# Shaping a minibinder against a DUF1508 domain-containing protein

The binder covered a surface made of one target helix, hydrophobic at its start and rich in histidine and arginine farther along, together with nearby loops and a strand. The target was a DUF1508 domain-containing protein from Micrococcales, possibly a single domain of it. All structures and outcomes here were computed, and none was tested in the laboratory.

Target sequence: MSTGARFQFVRIDPSDPVRMSSWIHHISRLTGIPADPAATPTHAVHLWHLVAGNHRVLARSASAFATVDEGWADVEAALEARDRLVARMARLESSRGYGWVLYDGSRAMMTSARWYTMERDRRESLRSTREALDVLAAAPRGGEELVADGGARA

Starting binder, 63 residues: MSREDAEILYYIYKMLKILEDEVGPNEEKIRKLYEEARKVNPEKADTVIRDLKEEYGVDWLEQ

Predicted starting complex, target first:
């Protein structure tokens, strides 16, 4: 019963540097790649979330996109790659945070949306993410599109 | 970047350092930083706290 899962787009404007910095920091800590202040976007960006049926965010895109259409192309790439995605575990050593990143080769595709306090919760979130990807990859796409921000598909 | 945004980011980075690098409990430290951030801009401070609750799974932060 994971048919409630969906992709949701989030727009971050450069007039909101607080949210922009928070997202950049999240990705940097999960991937271990230091943020580059010079690479901070000066234009609005779009990123996608994978949201469970209970509205919790399971995963966030590891990239941000200049347009929603580019974001949807990234979603399609993630769905196409789903069976070859390799998980790398991330850890906050001092505070006991547990996270994950799914890679297609050397490219980070998505990250856990949070730092879990228990390793088993990280494991369950990754399992739920992989299941949601399988379900969404099988969903019909002909005359209908996957629902963006604020919507749910039945 | 506005002076307000810079002050909020200062408090956010201090909260992030605590949440990521210190062994808990750290509720009182975070609450004090949140109160200072609210003096600067209540709406943005409340958004920060909501995001931190979601990202760090910490239910003790105010809703």
């Amino acid at each position: 019963m994971s048919t409630g899962a969906r992709f949701q787009f989030v727009r971050i404007d450069p007039s909101d540097p607080v949210r922009m910095s928070s997202w950049i920091h999240h990705i940097s800590r999960l991937t271990g790649i230091p943020a580059d202040p010079a690479a901070t976007p000066t234009h609005a960006v779009h990123l996608w979330h994978l949201v469970a049926g209970n509205h919790r965010v399971l995963a966030r895109s590891a990239s941000a996109f200049a347009t929603v259409d580019e974001g949807w192309a990234d979603v399609e790439a993630a769905l196409e790659a789903r069976d070859r995605l390799v998980a790398r575990m991330a850890r906050l050593e001092s505070s006991r945070g547990y996270g994950w990143v799914l890679y297609d080769g050397s490219r980070a595709m998505m990250t856990s949306a949070r730092w879990y306090t228990m390793e088993r919760d990280r494991r369950e979130s990754l399992r739920s993410t992989r299941e949601a990807l399988d379900v969404l990859a099988a969903a019909p796409r002909g005359g209908e599109e996957l629902v963006a921000d604020g919507g749910a598909r039945a | 970047m506005s002076r307000e945004d810079a002050e909020i980011l200062y408090y956010i980075y201090k909260m992030l350092k605590i949440l990521e690098d210190e062994v808990g409990p750290n509720e009182e430290k975070i609450r004090k930083l949140y109160e200072e951030a609210r003096k600067v801009n209540p709406e943005k401070a409340d958004t920060v706290i909501r995001d931190l609750k979601e990202e760090y799974g910490v239910d003790w932060l105010e809703q």

At the start, binder helix 1 laid D5, I8, L9 and I12 against target P17 and V18, while binder L16 and E20 met target H25. From binder helix 3, E55 and Y56 reached target R60 and W115. Each step mutated the running best and was compared with it.

## Step 1: V48->I

Following V48->I, the complex showed essentially unchanged predicted binding. Valine in binder helix 3 had only grazed target V18. Isoleucine, one carbon larger, packed against it, and binder D51 gained a salt bridge to target R19. These contacts brought no clear advantage, so the mutation was not kept.

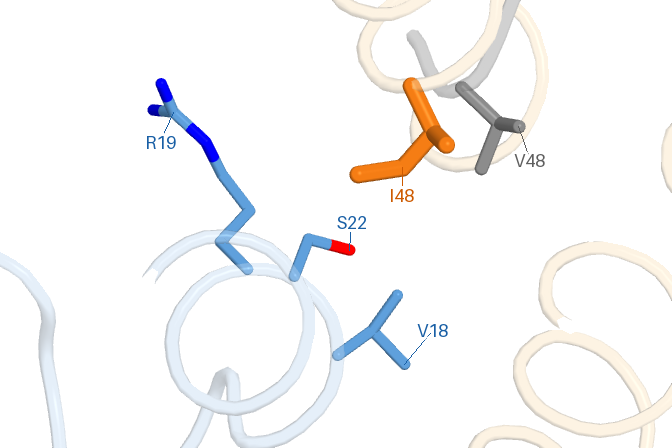
V48->I beside target V18, R19 and S22, with the old side chain gray, the new one orange and target residues blue. The close-ups each come from a single predicted structure, whose polar contacts are dashed; the text goes by what most predictions agree on, which may be fewer bonds.

## Step 2: E20->K and Y56->F

Our model suggested that E20->K with Y56->F severely hindered recognition of the target. Binder E20 had hydrogen-bonded to target H25, formed a salt bridge with R29 and packed against both and L92. Binder Y56 had rested on target W115. The variant could not be placed reliably. Lysine probably faced repulsion from R29, but the loss of the tyrosine hydroxyl was not tested separately. Both mutations were dropped.

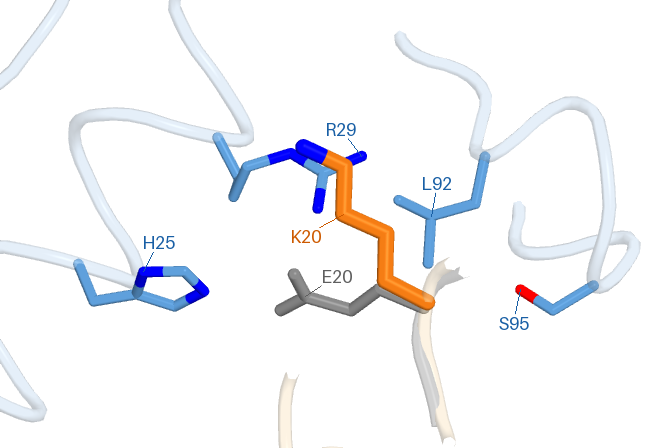
E20->K, overlaid on the earlier pose, with target H25, R29, L92 and S95.

## Step 3: E55->K

Here is what E55->K did: it sharply lowered predicted affinity. Binder E55 had packed against target R60 and paired with its charge, while sharing a backbone hydrogen bond with target W115. No dependable binding mode remained. Lysine can make the same backbone bond, so placing a positive charge beside R60 was the likelier problem. Glutamate stayed.

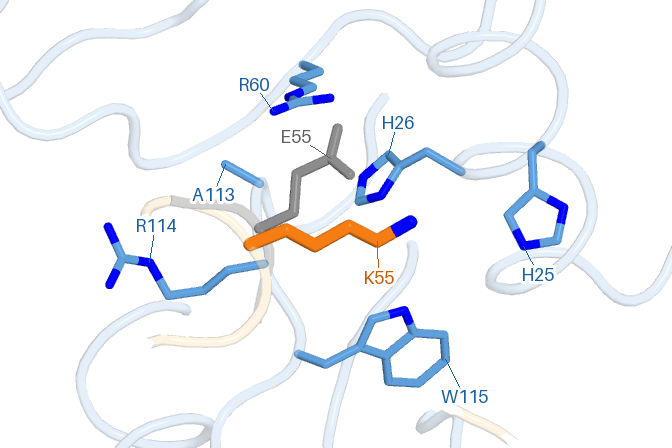
E55->K, overlaid on the earlier pose, among target H25, H26, R60, A113, R114 and W115.

## Step 4: E20->Y

After E20->Y, modelled binding was greatly impaired, and the binder's position became uncertain. Tyrosine can hydrogen-bond and pack, but it is bulky and cannot replace a salt bridge to target R29. Merely avoiding a positive charge here did not seem to be enough. The mutation was discarded.

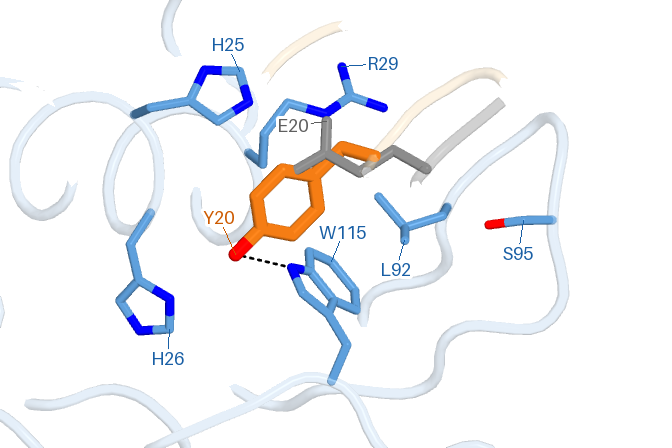
E20->Y near target H25, H26, R29, L92, S95 and W115.

## Step 5: E20->L

The model indicated that E20->L strongly hindered recognition, again leaving no trustworthy arrangement. Leucine is close to glutamate in size and might have suited target L92, but its side chain offers nothing polar to H25 or R29. With lysine and tyrosine, this pointed to a need for the carboxylate itself, and E20 remained.

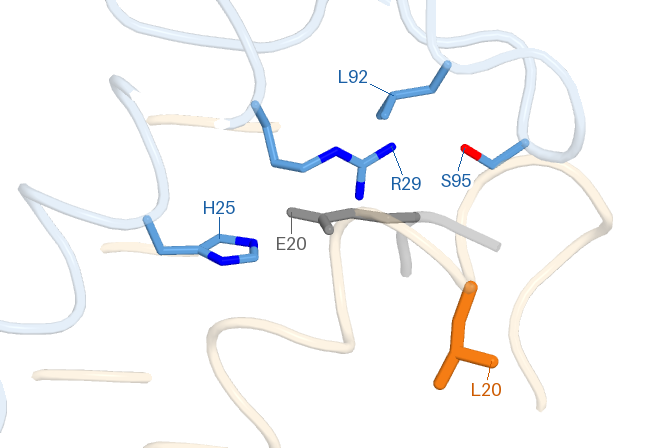
E20->L, overlaid on the earlier pose, with target H25, R29, L92 and S95.

## Step 6: L9->M, L19->Y and V48->Y

Together, L9->M, L19->Y and V48->Y cut predicted affinity steeply. Binder L9 had packed on target P17 and V18, binder V48 had brushed V18, and binder L19 had made a backbone hydrogen bond to target S95. The variant lacked a convincing placement. The larger rings may have crowded the interface, but no single mutation could be blamed, and none was kept.

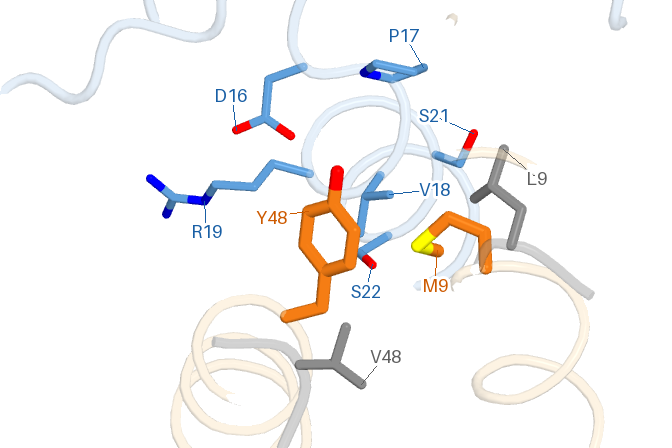
L9->M and V48->Y, overlaid on the earlier pose, near target P17, V18, R19 and S22.

## Step 7: V23->P

Following V23->P, the complex showed improved predicted binding. Valine, in the binder loop after helix 1, had skimmed target S94, and proline lightly touched S94 and S95. Elsewhere, binder D5 and V48 packed on target V18 and binder D51 paired with target R19, while binder E20 lost its backbone bond to S95. Proline restricts the backbone and may have steadied the loop. This became the running best.

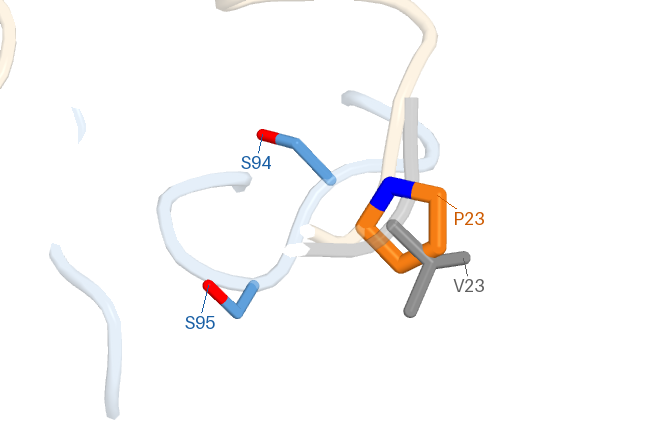
V23->P beside target S94 and S95.

## Step 8: I8->L, D51->L and E55->G

Our model suggested that I8->L, D51->L and E55->G together badly weakened recognition, with no reliable complex emerging. Binder I8 had packed on target V18, while binder D51 and E55 had formed salt bridges to target R19 and R60. Glycine removed the side chain that also lay against target H26, and it tends to destabilize helices. That made it a plausible but unproven culprit. All three were dropped.

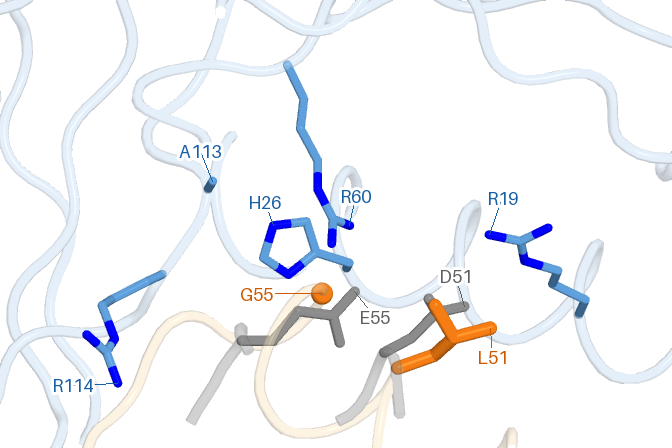
E55->G and D51->L, overlaid on the earlier pose, with target R19, H26, R60, A113 and R114.

## Step 9: M15->I and D21->E

M15->I and D21->E, both in binder helix 1, raised predicted affinity. Neither residue at position 15 contacted the target consistently. Position 21 shifted its faint contact from target R29 to E93 and S94. Binder E20 gained a backbone hydrogen bond with target E93, while binder E54 lost a salt bridge to target R60. The contacts gave no clear explanation, although glutamate generally suits helices better than aspartate. Both were carried forward.

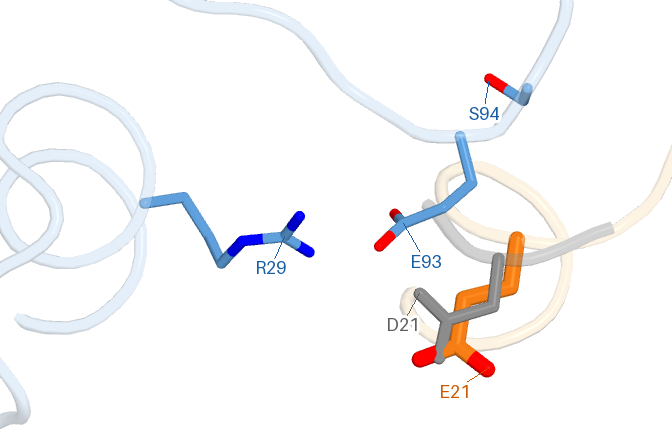
D21->E near target R29, E93 and S94.

## Step 10: I8->W and E54->V

With I8->W and E54->V, computed binding was much poorer and the pose was uncertain. Binder I8 had sat against target V18, whereas binder E54 had only brushed target V57, A113 and R114. Tryptophan may have been too large, or valine may have unsettled helix 3 while removing a charge near the target's arginines. Neither was retained.

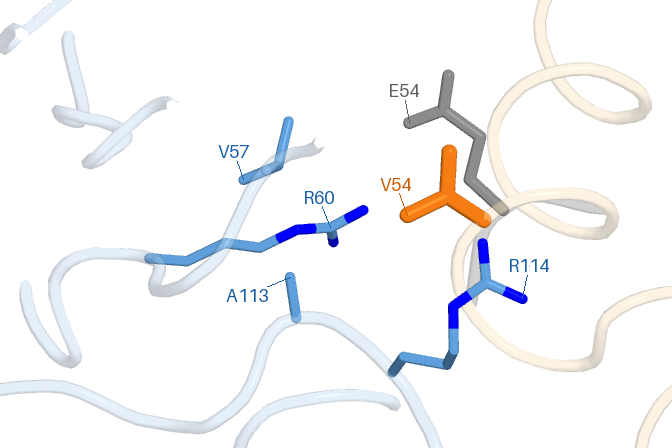
E54->V, overlaid on the earlier pose, with target V57, R60, A113 and R114.

## Step 11: Y13->S and E22->L

The model suggested that Y13->S with E22->L greatly hindered recognition. Binder Y13 had packed against target H25, and binder loop residue E22 had made only glancing contact with target S94. The variant had no credible docking position. Serine could not supply the ring's packing surface, a possible cause that this pair could not isolate. The running best stood.

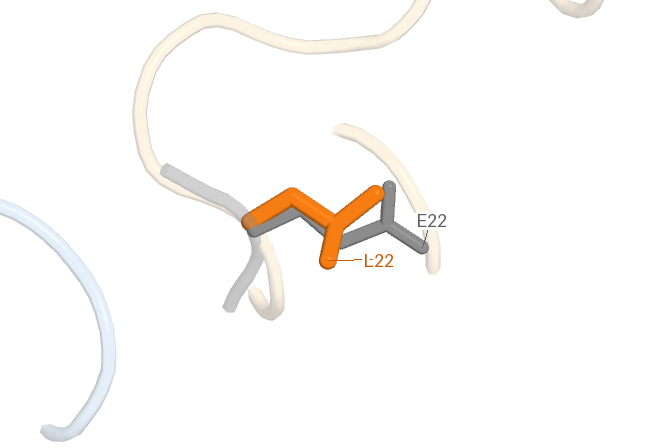
E22->L, with no target residue close enough to be drawn.

## Step 12: N26->S, R50->E and D51->V

Here is what N26->S, R50->E and D51->V did: they raised predicted affinity substantially. Binder loop position 26 made no lasting target contact before or after. In helix 3, R50 had also made none, but glutamate lightly touched target R19. Position 51 traded its salt bridge to R19 for packing on target S22.

Contacts around target P17 and V18 also shifted, with binder L9, I12 and K44 gaining packing and D5, I8 and V48 losing it. Perhaps E50 kept a negative charge near R19 while freeing position 51 to pack, though the credit could not be divided. All three entered the running best.

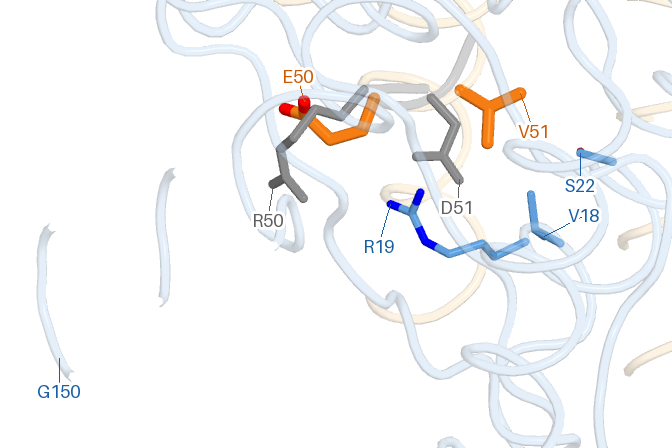
D51->V and R50->E near target V18, R19 and S22.

## Step 13: L9->S

Following L9->S, predicted binding was impaired. Binder L9 had packed against target P17, V18 and S21, whereas serine made just a hydrogen bond to S21. Binder I8 picked up contact with P17, but binder E20 lost its backbone bond to target E93 and binder E55 its packing on target H26. The new hydrogen bond apparently did not repay the lost hydrophobic cover, so leucine stayed.

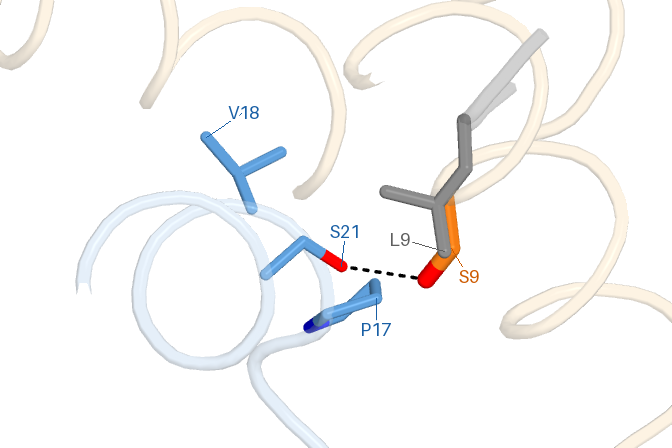
L9->S beside target P17, V18 and S21.

## Step 14: I12->F

Our model suggested that I12->F enhanced recognition. Isoleucine in binder helix 1 had packed on target V18, and phenylalanine reached both V18 and S22. Binder V48 and V51 gained packing on target V18 and R19, respectively, and binder E55 hydrogen-bonded to S22. Binder L9 lost contact with target S21, and K44 its packing on target P17. The ring probably filled the space over the target helix more completely. It was kept.

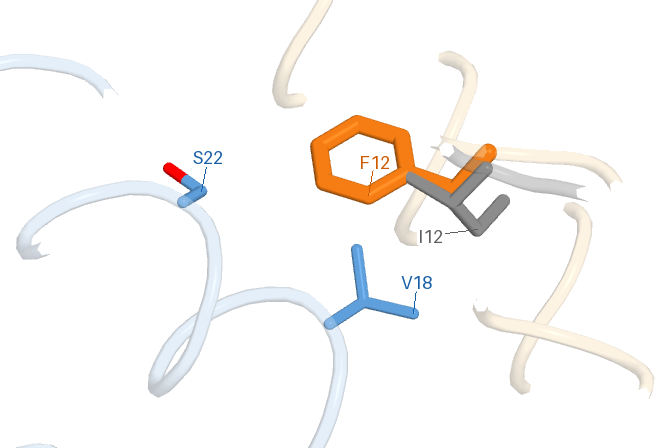
I12->F against target V18 and S22.

## Step 15: E20->Y

Tried in this newer background, E20->Y greatly lowered predicted affinity. This time the complex could be inspected. Tyrosine packed on target R29 and L92 but lost the salt bridge, the contacts with H25 and the backbone bonds to E93 and S94. Binder Y13 gained a hydrogen bond to target S21, and binder L9 left target V18. Packing alone seemed unable to replace the polar network, and glutamate was retained.

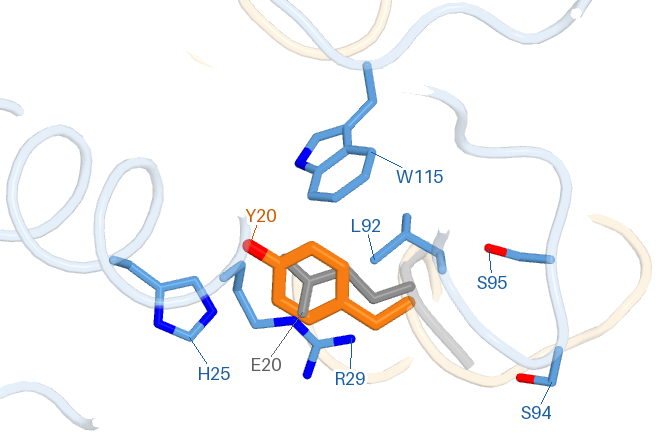
E20->Y among target H25, R29, L92, S94, S95 and W115.

## Step 16: L19->V and K44->H

After L19->V and K44->H, modelled binding was about the same. Binder position 19 moved its backbone hydrogen bond from target S94 to S95. Binder H44 packed on target P17, where lysine had grazed S15, P17 and V18. Binder F12 and E20 added contacts with target S21 and S95, respectively, but binder V51 lost target R19. These exchanges may have cancelled out, and neither mutation was kept.

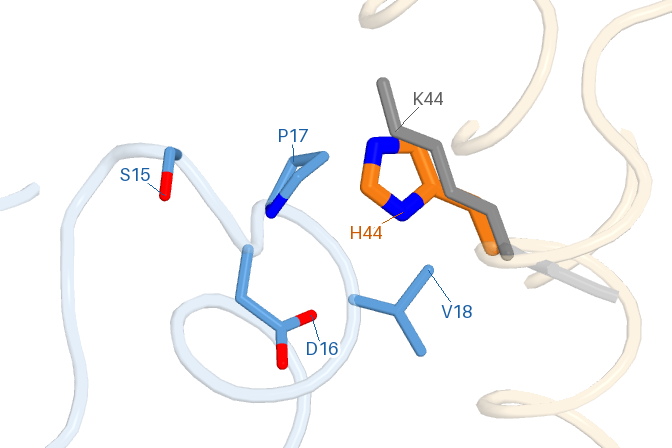
K44->H near target S15, D16, P17 and V18.

## What this target wants from a binder

The best design overall came from step 14 and carried I12->F, M15->I, D21->E, V23->P, N26->S, R50->E and D51->V. Its predicted binding was far better than the starting design's, with a confidently modelled interface.

Final binder: MSREDAEILYYFYKILKILEEEPGPSEEKIRKLYEEARKVNPEKADTVIEVLKEEYGVDWLEQ

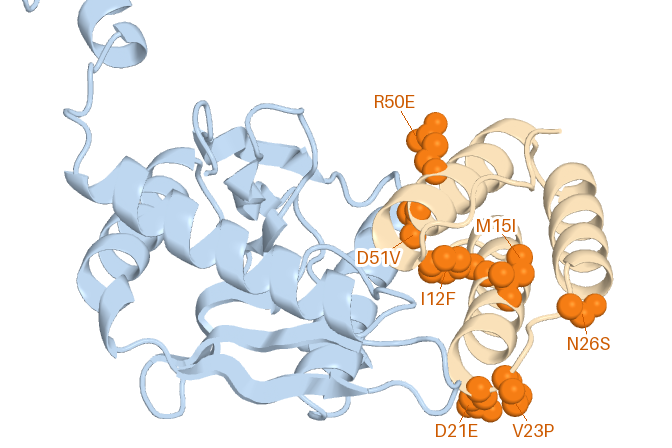
The final complex, with the target pale blue, the binder pale orange and side chains changed from the start as orange spheres.

The predictions favored glutamate at binder positions 20 and 55, the first facing target H25 and R29, the second target R60. They also favored hydrophobic cover over target P17, V18 and S22, provided by leucine at 9 and phenylalanine at 12, with proline in the loop at 23.

Other features had less direct support. Binder E50 and E54 ended up paired with target R19, and V51 packed on R19 and S22. Binder Y13 and L16 lay against target H25, and Y56 against target W115. None was changed alone.

The predictions argued against lysine beside the target's arginines, tyrosine or leucine at binder position 20, and serine at 9. Bulky rings at 8, 19 or 48 were suspect, but appeared only alongside other mutations. Overall, the model favored acidic side chains at the target's arginines and well-fitted nonpolar ones along the start of its helix.